Client: The target is a single-stranded DNA-binding protein from Xanthomonadaceae.

Target sequence: MHVEFKSKTSANHREYKNKWYGEQQAALHVAGADYPLPFKVNVERGHEYEPGQYNLAGDSFGTDQHGNLRLNRVRIGSRISAPPPLPKG

Starting minibinder: GISLDRLLAAFLVVFLRLRSRYEDHDADFEAVLRVEGDYVTAEFVLVDDGSRRPSRRDIVESRFRRSDSVEAALAAMDQAAARLEARRQ

Modelled complex:
């Protein structure tokens, strides 16, 4: 599983505690899935993610004492080191 | 079945969106996915970390069938997320 950003652009900006935030378009890629799941990530304006592929970081999934699936520390992690794309023309 | 990976992906993208929204709010964010027979409950919990008194805990849930499409499950979880966001305005 990994997260993709195709653009450094965020939209729907709003102010909170003297900082400006927006929504950056992302997609979650799952191995074996036919299509990624799109979602939006809240980011501070000027701190948008660079385009590319990103690992998930922190604990992926855990279980509680009843065996239920739990998430609390999963976040978007480091950018994946891949060969650079070939230059256009 | 076939929807388990997609269910986890949908749960994860809603979690990542909500977590990104509240990262700067001095709060803990967690989510639990419970399977109860033919039903799945996704619970999203935001807890202020005690910088304010009294401490505030907001819980929203969505409930859907295991046989529902990934799109229906995602929509249900997004609606719960919207309720949480409205309470935190």
């Amino acid at each position: 599983m990994h997260v993709e950003f195709k653009s450094k652009t965020s939209a729907n900006h709003r102010e909170y505690k003297n900082k400006w935030y927006g929504e950056q378009q992302a997609a979650l890629h799952v191995a074996g899935a036919d299509y990624p799941l799109p979602f939006k990530v809240n980011v501070e304006r000027g701190h948008e993610y660079e385009p590319g592929q990103y690992n998930l970081a922190g604990d992926s999934f855990g279980t509680d004492q009843h065996g239920n699936l739990r998430l609390n520390r999963v976040r978007i992690g480091s950018r994946i080191s891949a060969p650079p794309p070939l230059p256009k023309g | 079945g076939i929807s388990l990976d997609r269910l986890l992906a949908a749960f994860l993208v809603v979690f990542l969106r909500l977590r990104s929204r509240y990262e700067d709010h001095d709060a803990d964010f967690e989510a639990v996915l419970r399977v109860e027979g033919d039903y799945v409950t996704a619970e999203f919990v935001l807890v202020d970390d005690g910088s304010r008194r009294p401490s505030r805990r907001d819980i929203v849930e969505s409930r859907f069938r295991r046989s529902d499409s990934v799109e229906a499950a995602l929509a249900a979880m997004d609606q719960a997320a919207a309720r949480l966001e409205a309470r935190r305005q």

Consultant: Every structure and binding outcome here is a computed prediction, and none is measured.

Client: Is binding better after Asp24Leu, or not?

Consultant: Not better; it is predicted to be unchanged. This binder loop residue trades a hydrogen bond to target Tyr21 for packing against Tyr21 and Asn42, apparently an even exchange. The starting design remains the baseline.

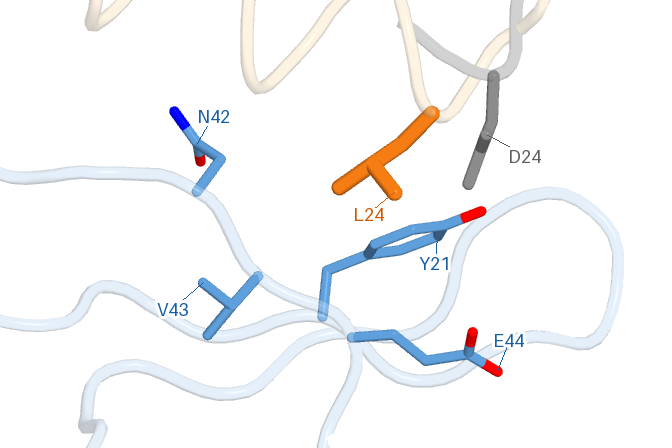
Asp24Leu near target Tyr21 and Asn42, with the old side chain gray, the new one orange and target residues blue. Throughout, dashed lines are the polar contacts of just the one model drawn; the text follows the consensus of the predictions, so the two can differ.

Client: What would you expect Ala9Arg + Leu16Lys + Arg21Leu to do to binding?

Consultant: Probably weaken it greatly, with no reliable pose. In the baseline's first helix, Ala9 rests on target Leu37, Leu16 on target Phe39, Val74 and Arg75, and Arg21 on target Asn42. Putting charges on largely hydrophobic surface may outweigh any relief from removing Arg21's charge near target Arg14.

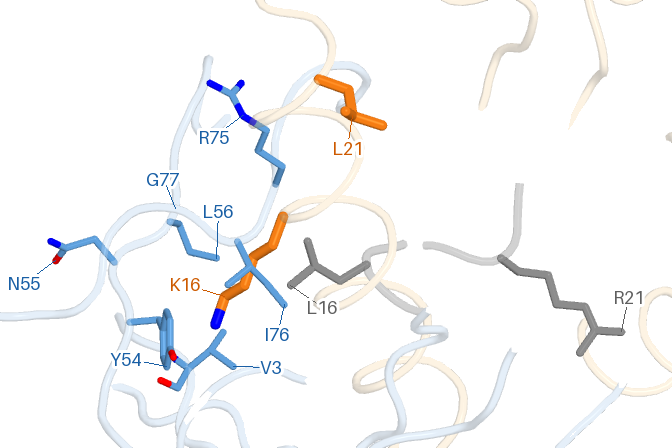
Leu16Lys and Arg21Leu laid onto the earlier pose, with target Leu56, Arg75 and Ile76.

Client: Does the Leu8Gln + Arg19Phe + Val70Ile variant gain or lose affinity against the baseline?

Consultant: It loses predicted affinity. Leu8 packs against target Phe61 and Leu69, while glutamine keeps only Leu69. Phe19 reaches target Arg75, and position 70, in the second helix, loses a faint touch on target Tyr35. A polar residue at the hydrophobic patch is a plausible cause, though not isolated.

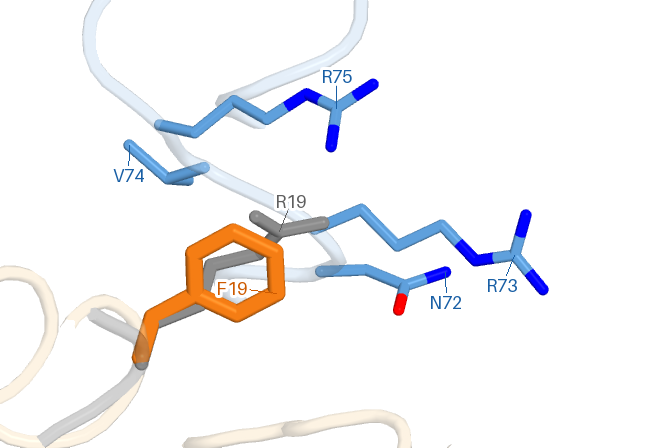
Arg19Phe beside target Asn72, Arg73, Val74 and Arg75.

Client: Is Arg6Leu + Ala10Arg + Arg34His likely to strengthen binding?

Consultant: No, it probably weakens it, and the pose becomes uncertain. In the baseline, Arg6 hydrogen-bonds to target Tyr35, Ala10 grazes target Leu37, and Arg34, on the first strand, lies against target Asn68. Leucine cannot make that hydrogen bond and arginine may crowd Leu37, but the effects cannot be separated.

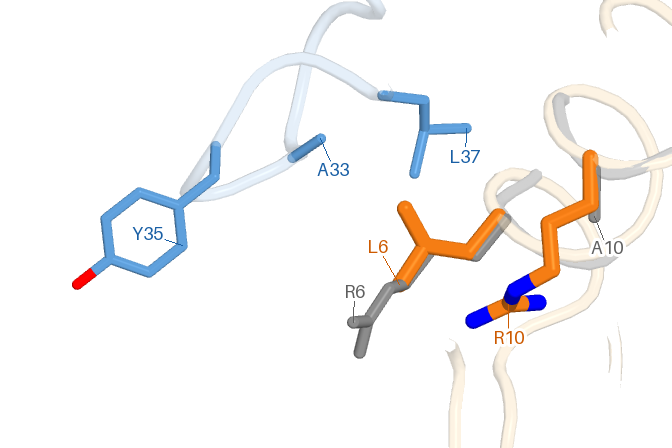
Arg6Leu and Ala10Arg near target Ala33, Tyr35 and Leu37.

Client: Is binding better after Ala9Tyr + Ser20Tyr?

Consultant: No, it is predicted to be far worse, without a dependable pose. Both original residues are small and sit against the target, Ala9 on Leu37 and Ser20 hydrogen-bonded to Asn42. One or both tyrosines may not fit.

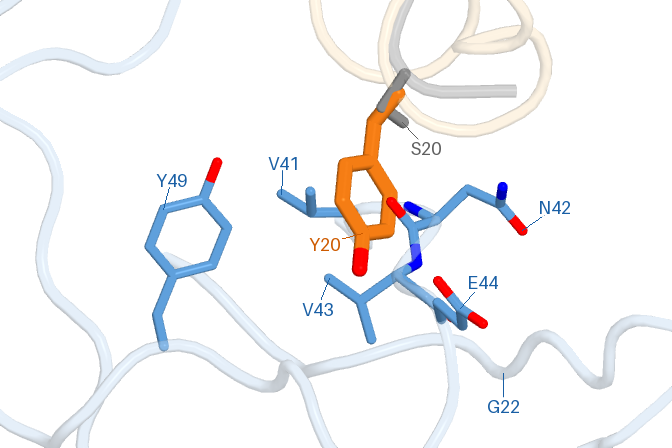
Ser20Tyr laid onto the earlier pose, near target Val41, Asn42 and Val43.

Client: What would you expect from Leu12Ile + Ser20Asn + Arg21Tyr?

Consultant: Probably much weaker binding, and no trustworthy pose. Leu12 packs against target Leu28 and Val74, while Ser20 and Arg21 meet target Asn42. Isoleucine branches closer to the backbone and might fit differently, but the contacts do not identify the cause.

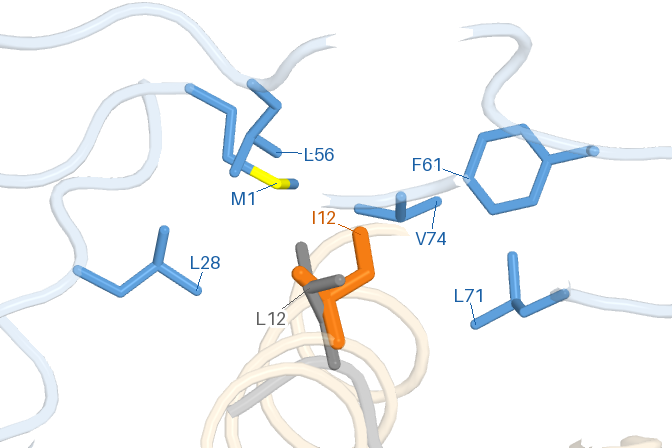
Leu12Ile among target Leu28, Phe61, Leu71 and Val74.

Client: Does Ala9Trp + Leu12Met gain or lose affinity?

Consultant: It loses a great deal in the prediction, and no pose is convincing. The changes alter the helix face against target Leu37, Leu28 and Val74. Every large replacement for Ala9 has accompanied a steep loss, suggesting limited room, although each comes with other changes.

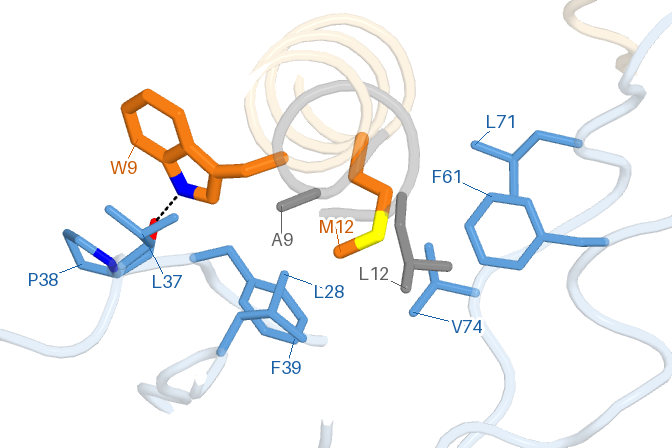
Ala9Trp and Leu12Met near target Leu28, Leu37, Phe39 and Val74.

Client: Is Asp5Glu + Ser20His + Phe29Pro likely to strengthen binding?

Consultant: Yes, likely, and this becomes the baseline. Glu5 reaches target Val30, where aspartate had no steady contact. His20 keeps a backbone hydrogen bond to target Asn42, hydrogen-bonds to target Glu23 and packs against Glu23 and Lys40. Pro29 gives up a faint touch on target Asn72. Histidine's polar ring seems suited to its charged neighbours, but the credit belongs to the group.

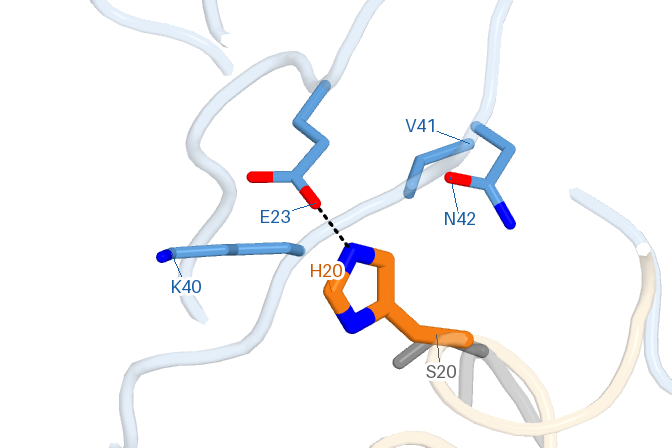
Ser20His near target Glu23, Lys40 and Asn42, with the old binder laid onto the new pose.

Client: On this baseline, is binding better after Asp24Leu?

Consultant: Better, yes, in the prediction, so it is carried forward. Asp24 here makes a salt bridge with target Arg14 and touches Tyr16. Leucine gives up the bridge but packs against target Arg14, Tyr16, Tyr21 and Asn42, and binder Glu23 gains a backbone hydrogen bond to target Tyr16. The same change was neutral earlier, so its value seems to depend on how the loop sits.

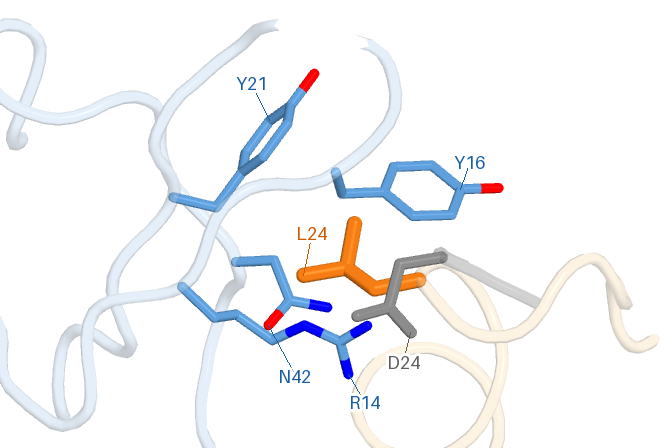
Asp24Leu among target Arg14, Tyr16, Tyr21 and Asn42.

Client: What would you expect Arg6Gln to do, if anything?

Consultant: Probably nothing, so the baseline stays. Arg6 now only brushes the target loop from Val30 to Ala33, and glutamine brushes Val30 and Gly32. There seems little to lose.

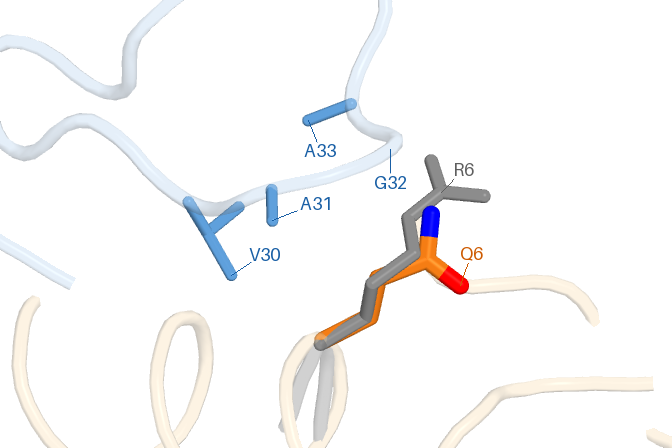
Arg6Gln beside the target loop from Val30 to Ala33.

Client: Does His25Gln + Asp78Thr gain or lose affinity?

Consultant: It gains predicted affinity and becomes the baseline. The binder's loop loses His25's hydrogen bond to target Arg14, and glutamine only grazes target Tyr16. Position 78, in the second helix, has no steady contact either way. Binder Val32 regains packing on target Asn68, but the contacts do not really explain the gain.

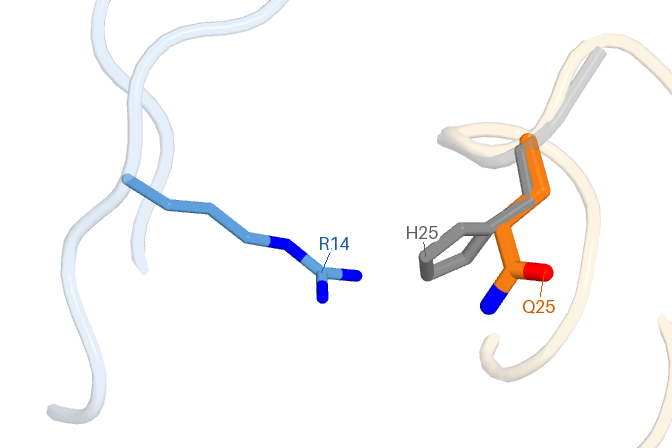
His25Gln near target Arg14.

Client: Is Leu12His + Glu23Thr likely to strengthen binding?

Consultant: No, it probably weakens it greatly. Leu12 nestles among target Leu28, Leu56, Phe61, Leu71 and Val74, whereas histidine touches only Met1 and Leu71. Binder Glu23 hydrogen-bonds to target Tyr16 and Asn42, which threonine hardly reaches. Either the polar ring in a hydrophobic pocket or the loosened loop could be responsible.

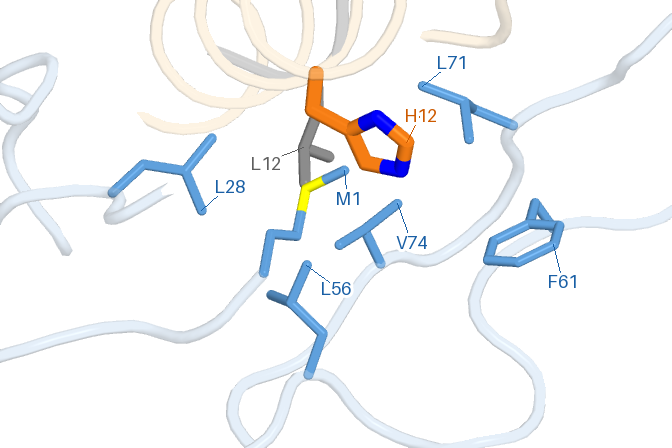
Leu12His among target Met1, Leu28, Leu56, Phe61, Leu71 and Val74.

Client: Is binding better after Leu4Ala + Arg6Gln + Asp28Arg?

Consultant: Not better; the prediction is about level, and the baseline stays. Positions 4 and 28 have no steady target contact before or after. Position 6 goes from packing on target Val30 to skimming that loop, apparently at little cost.

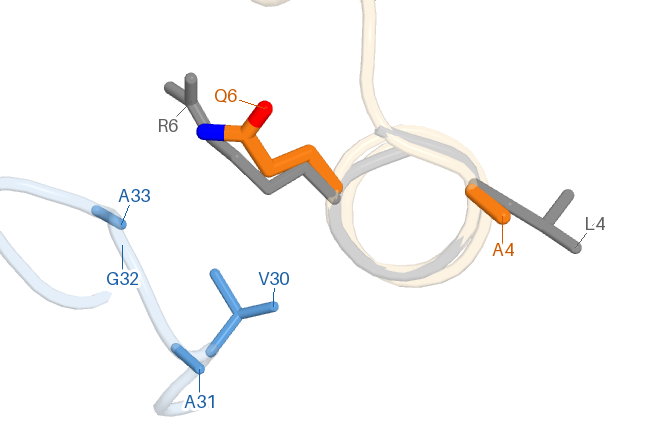
Leu4Ala and Arg6Gln, with target Val30, Ala31, Gly32 and Ala33.

Client: What would you expect Arg6Tyr + Leu24Trp to do?

Consultant: Probably weaken binding. Position 6 shifts from target Val30 to Ala33, and Trp24 touches the same target residues as leucine. Meanwhile, binder Leu8 and Leu12 both lose target Phe61. The added bulk may unseat the helix, though either change could do so.

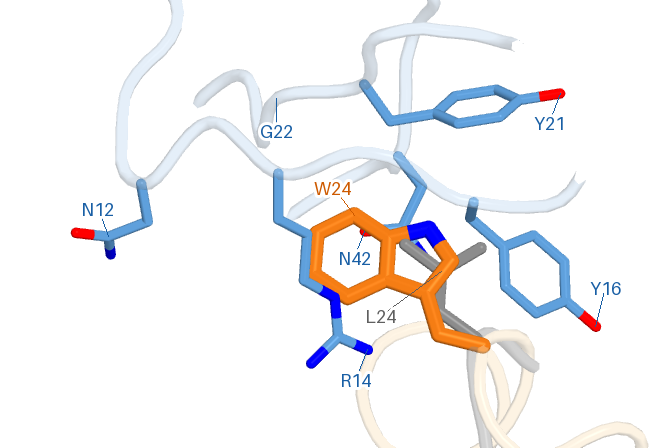
Leu24Trp among target Arg14, Tyr16, Tyr21 and Asn42.

Client: Does Arg19Gln + Glu71Asp gain or lose affinity?

Consultant: Neither; predicted affinity is conserved, and the baseline stays. Gln19 keeps arginine's hydrogen bond to the backbone of target Val74 but not its packing there. Binder position 71 has no steady contact either way. Binder Leu8 loses target Phe61 and Leu69, perhaps offset by binder Phe11 gaining Leu69 and Leu16 gaining Val74.

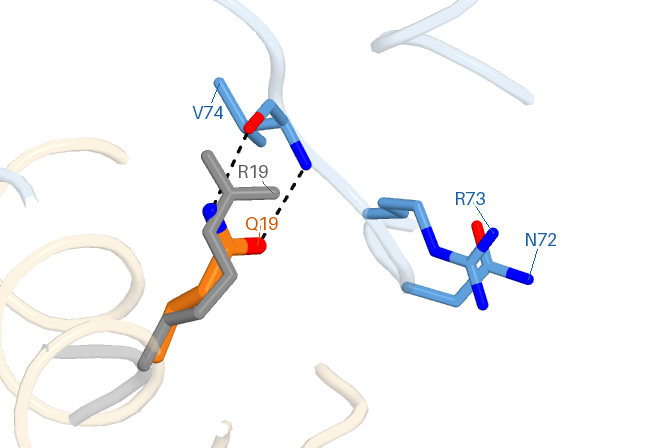
Arg19Gln beside target Asn72, Arg73 and Val74.

Client: Is Arg19Gln + Val47Glu likely to strengthen binding?

Consultant: No, it is probably neutral and is not carried forward. Position 47, on the second strand, makes no steady contact, and Gln19 again holds the backbone of target Val74. That hydrogen bond apparently needs no positive charge.

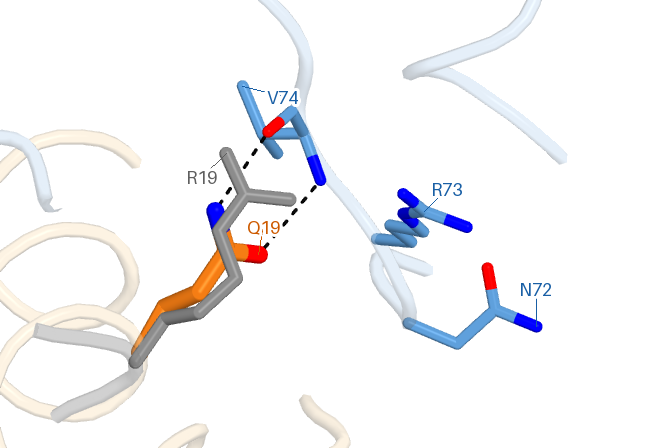
Arg19Gln near target Asn72, Arg73 and Val74.

Client: Is binding better after Phe15Met + Arg19Glu + Leu24Glu?

Consultant: No, it is predicted to be worse. Met15 retains target Leu71 and Val74, and Glu19 keeps the bond to Val74's backbone. Glu24 forms a salt bridge with target Arg14 but loses Tyr21 and Asn42, resembling the aspartate that leucine outperformed. That may explain the decline, though binder Leu8 and Leu12 also lose packing.

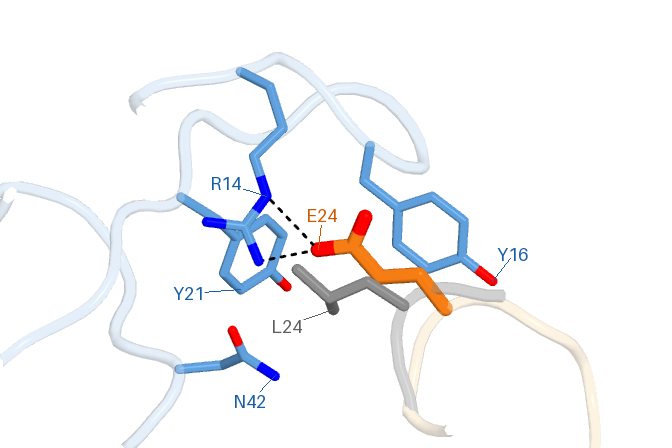
Leu24Glu among target Arg14, Tyr16, Tyr21 and Asn42.

Client: Which design is best overall?

Consultant: The one carrying Asp5Glu + Ser20His + Asp24Leu + His25Gln + Phe29Pro + Asp78Thr. It is predicted to bind far better than the start, with a confidently modelled interface.

Its sequence: GISLERLLAAFLVVFLRLRHRYELQDADPEAVLRVEGDYVTAEFVLVDDGSRRPSRRDIVESRFRRSDSVEAALAAMTQAAARLEARRQ

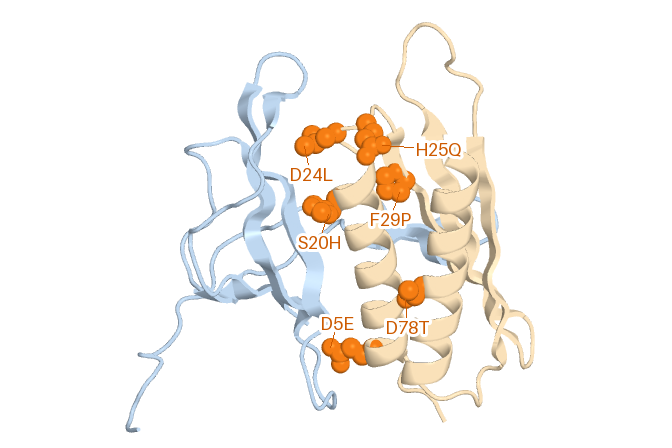
The final complex, with the target pale blue, the binder pale orange and side chains that differ from the start as orange spheres.

Client: What does this target want from a binder?

Consultant: The predictions favor a hydrophobic helix face. Binder Leu12 sits at its centre, among target Leu28, Leu56, Phe61, Leu71 and Val74, flanked by binder Leu8, Phe11, Val13, Phe15 and Leu16, with a small alanine at 9. Alongside, binder Ala31 and Leu33 pair through their backbones with target Leu71 and Leu69.

Toward the loop, they favor polar residues that hydrogen-bond: binder His20 to target Glu23, binder Glu23 to target Tyr16 and Asn42, and arginine or glutamine at 19 to the backbone of target Val74. Position 24 does best with leucine packed between target Arg14, Tyr16, Tyr21 and Asn42, even at the expense of a salt bridge. Position 6 tolerates glutamine.

They argue against bulk at 9, polar or charged residues at 8, 12 and 16, even conservative replacements for Leu12, and tryptophan or an acid at 24. Most of these cautions rest on combined changes, so they are less certain than the preference for leucine over aspartate at 24 once the loop sits against target Arg14 and Tyr16.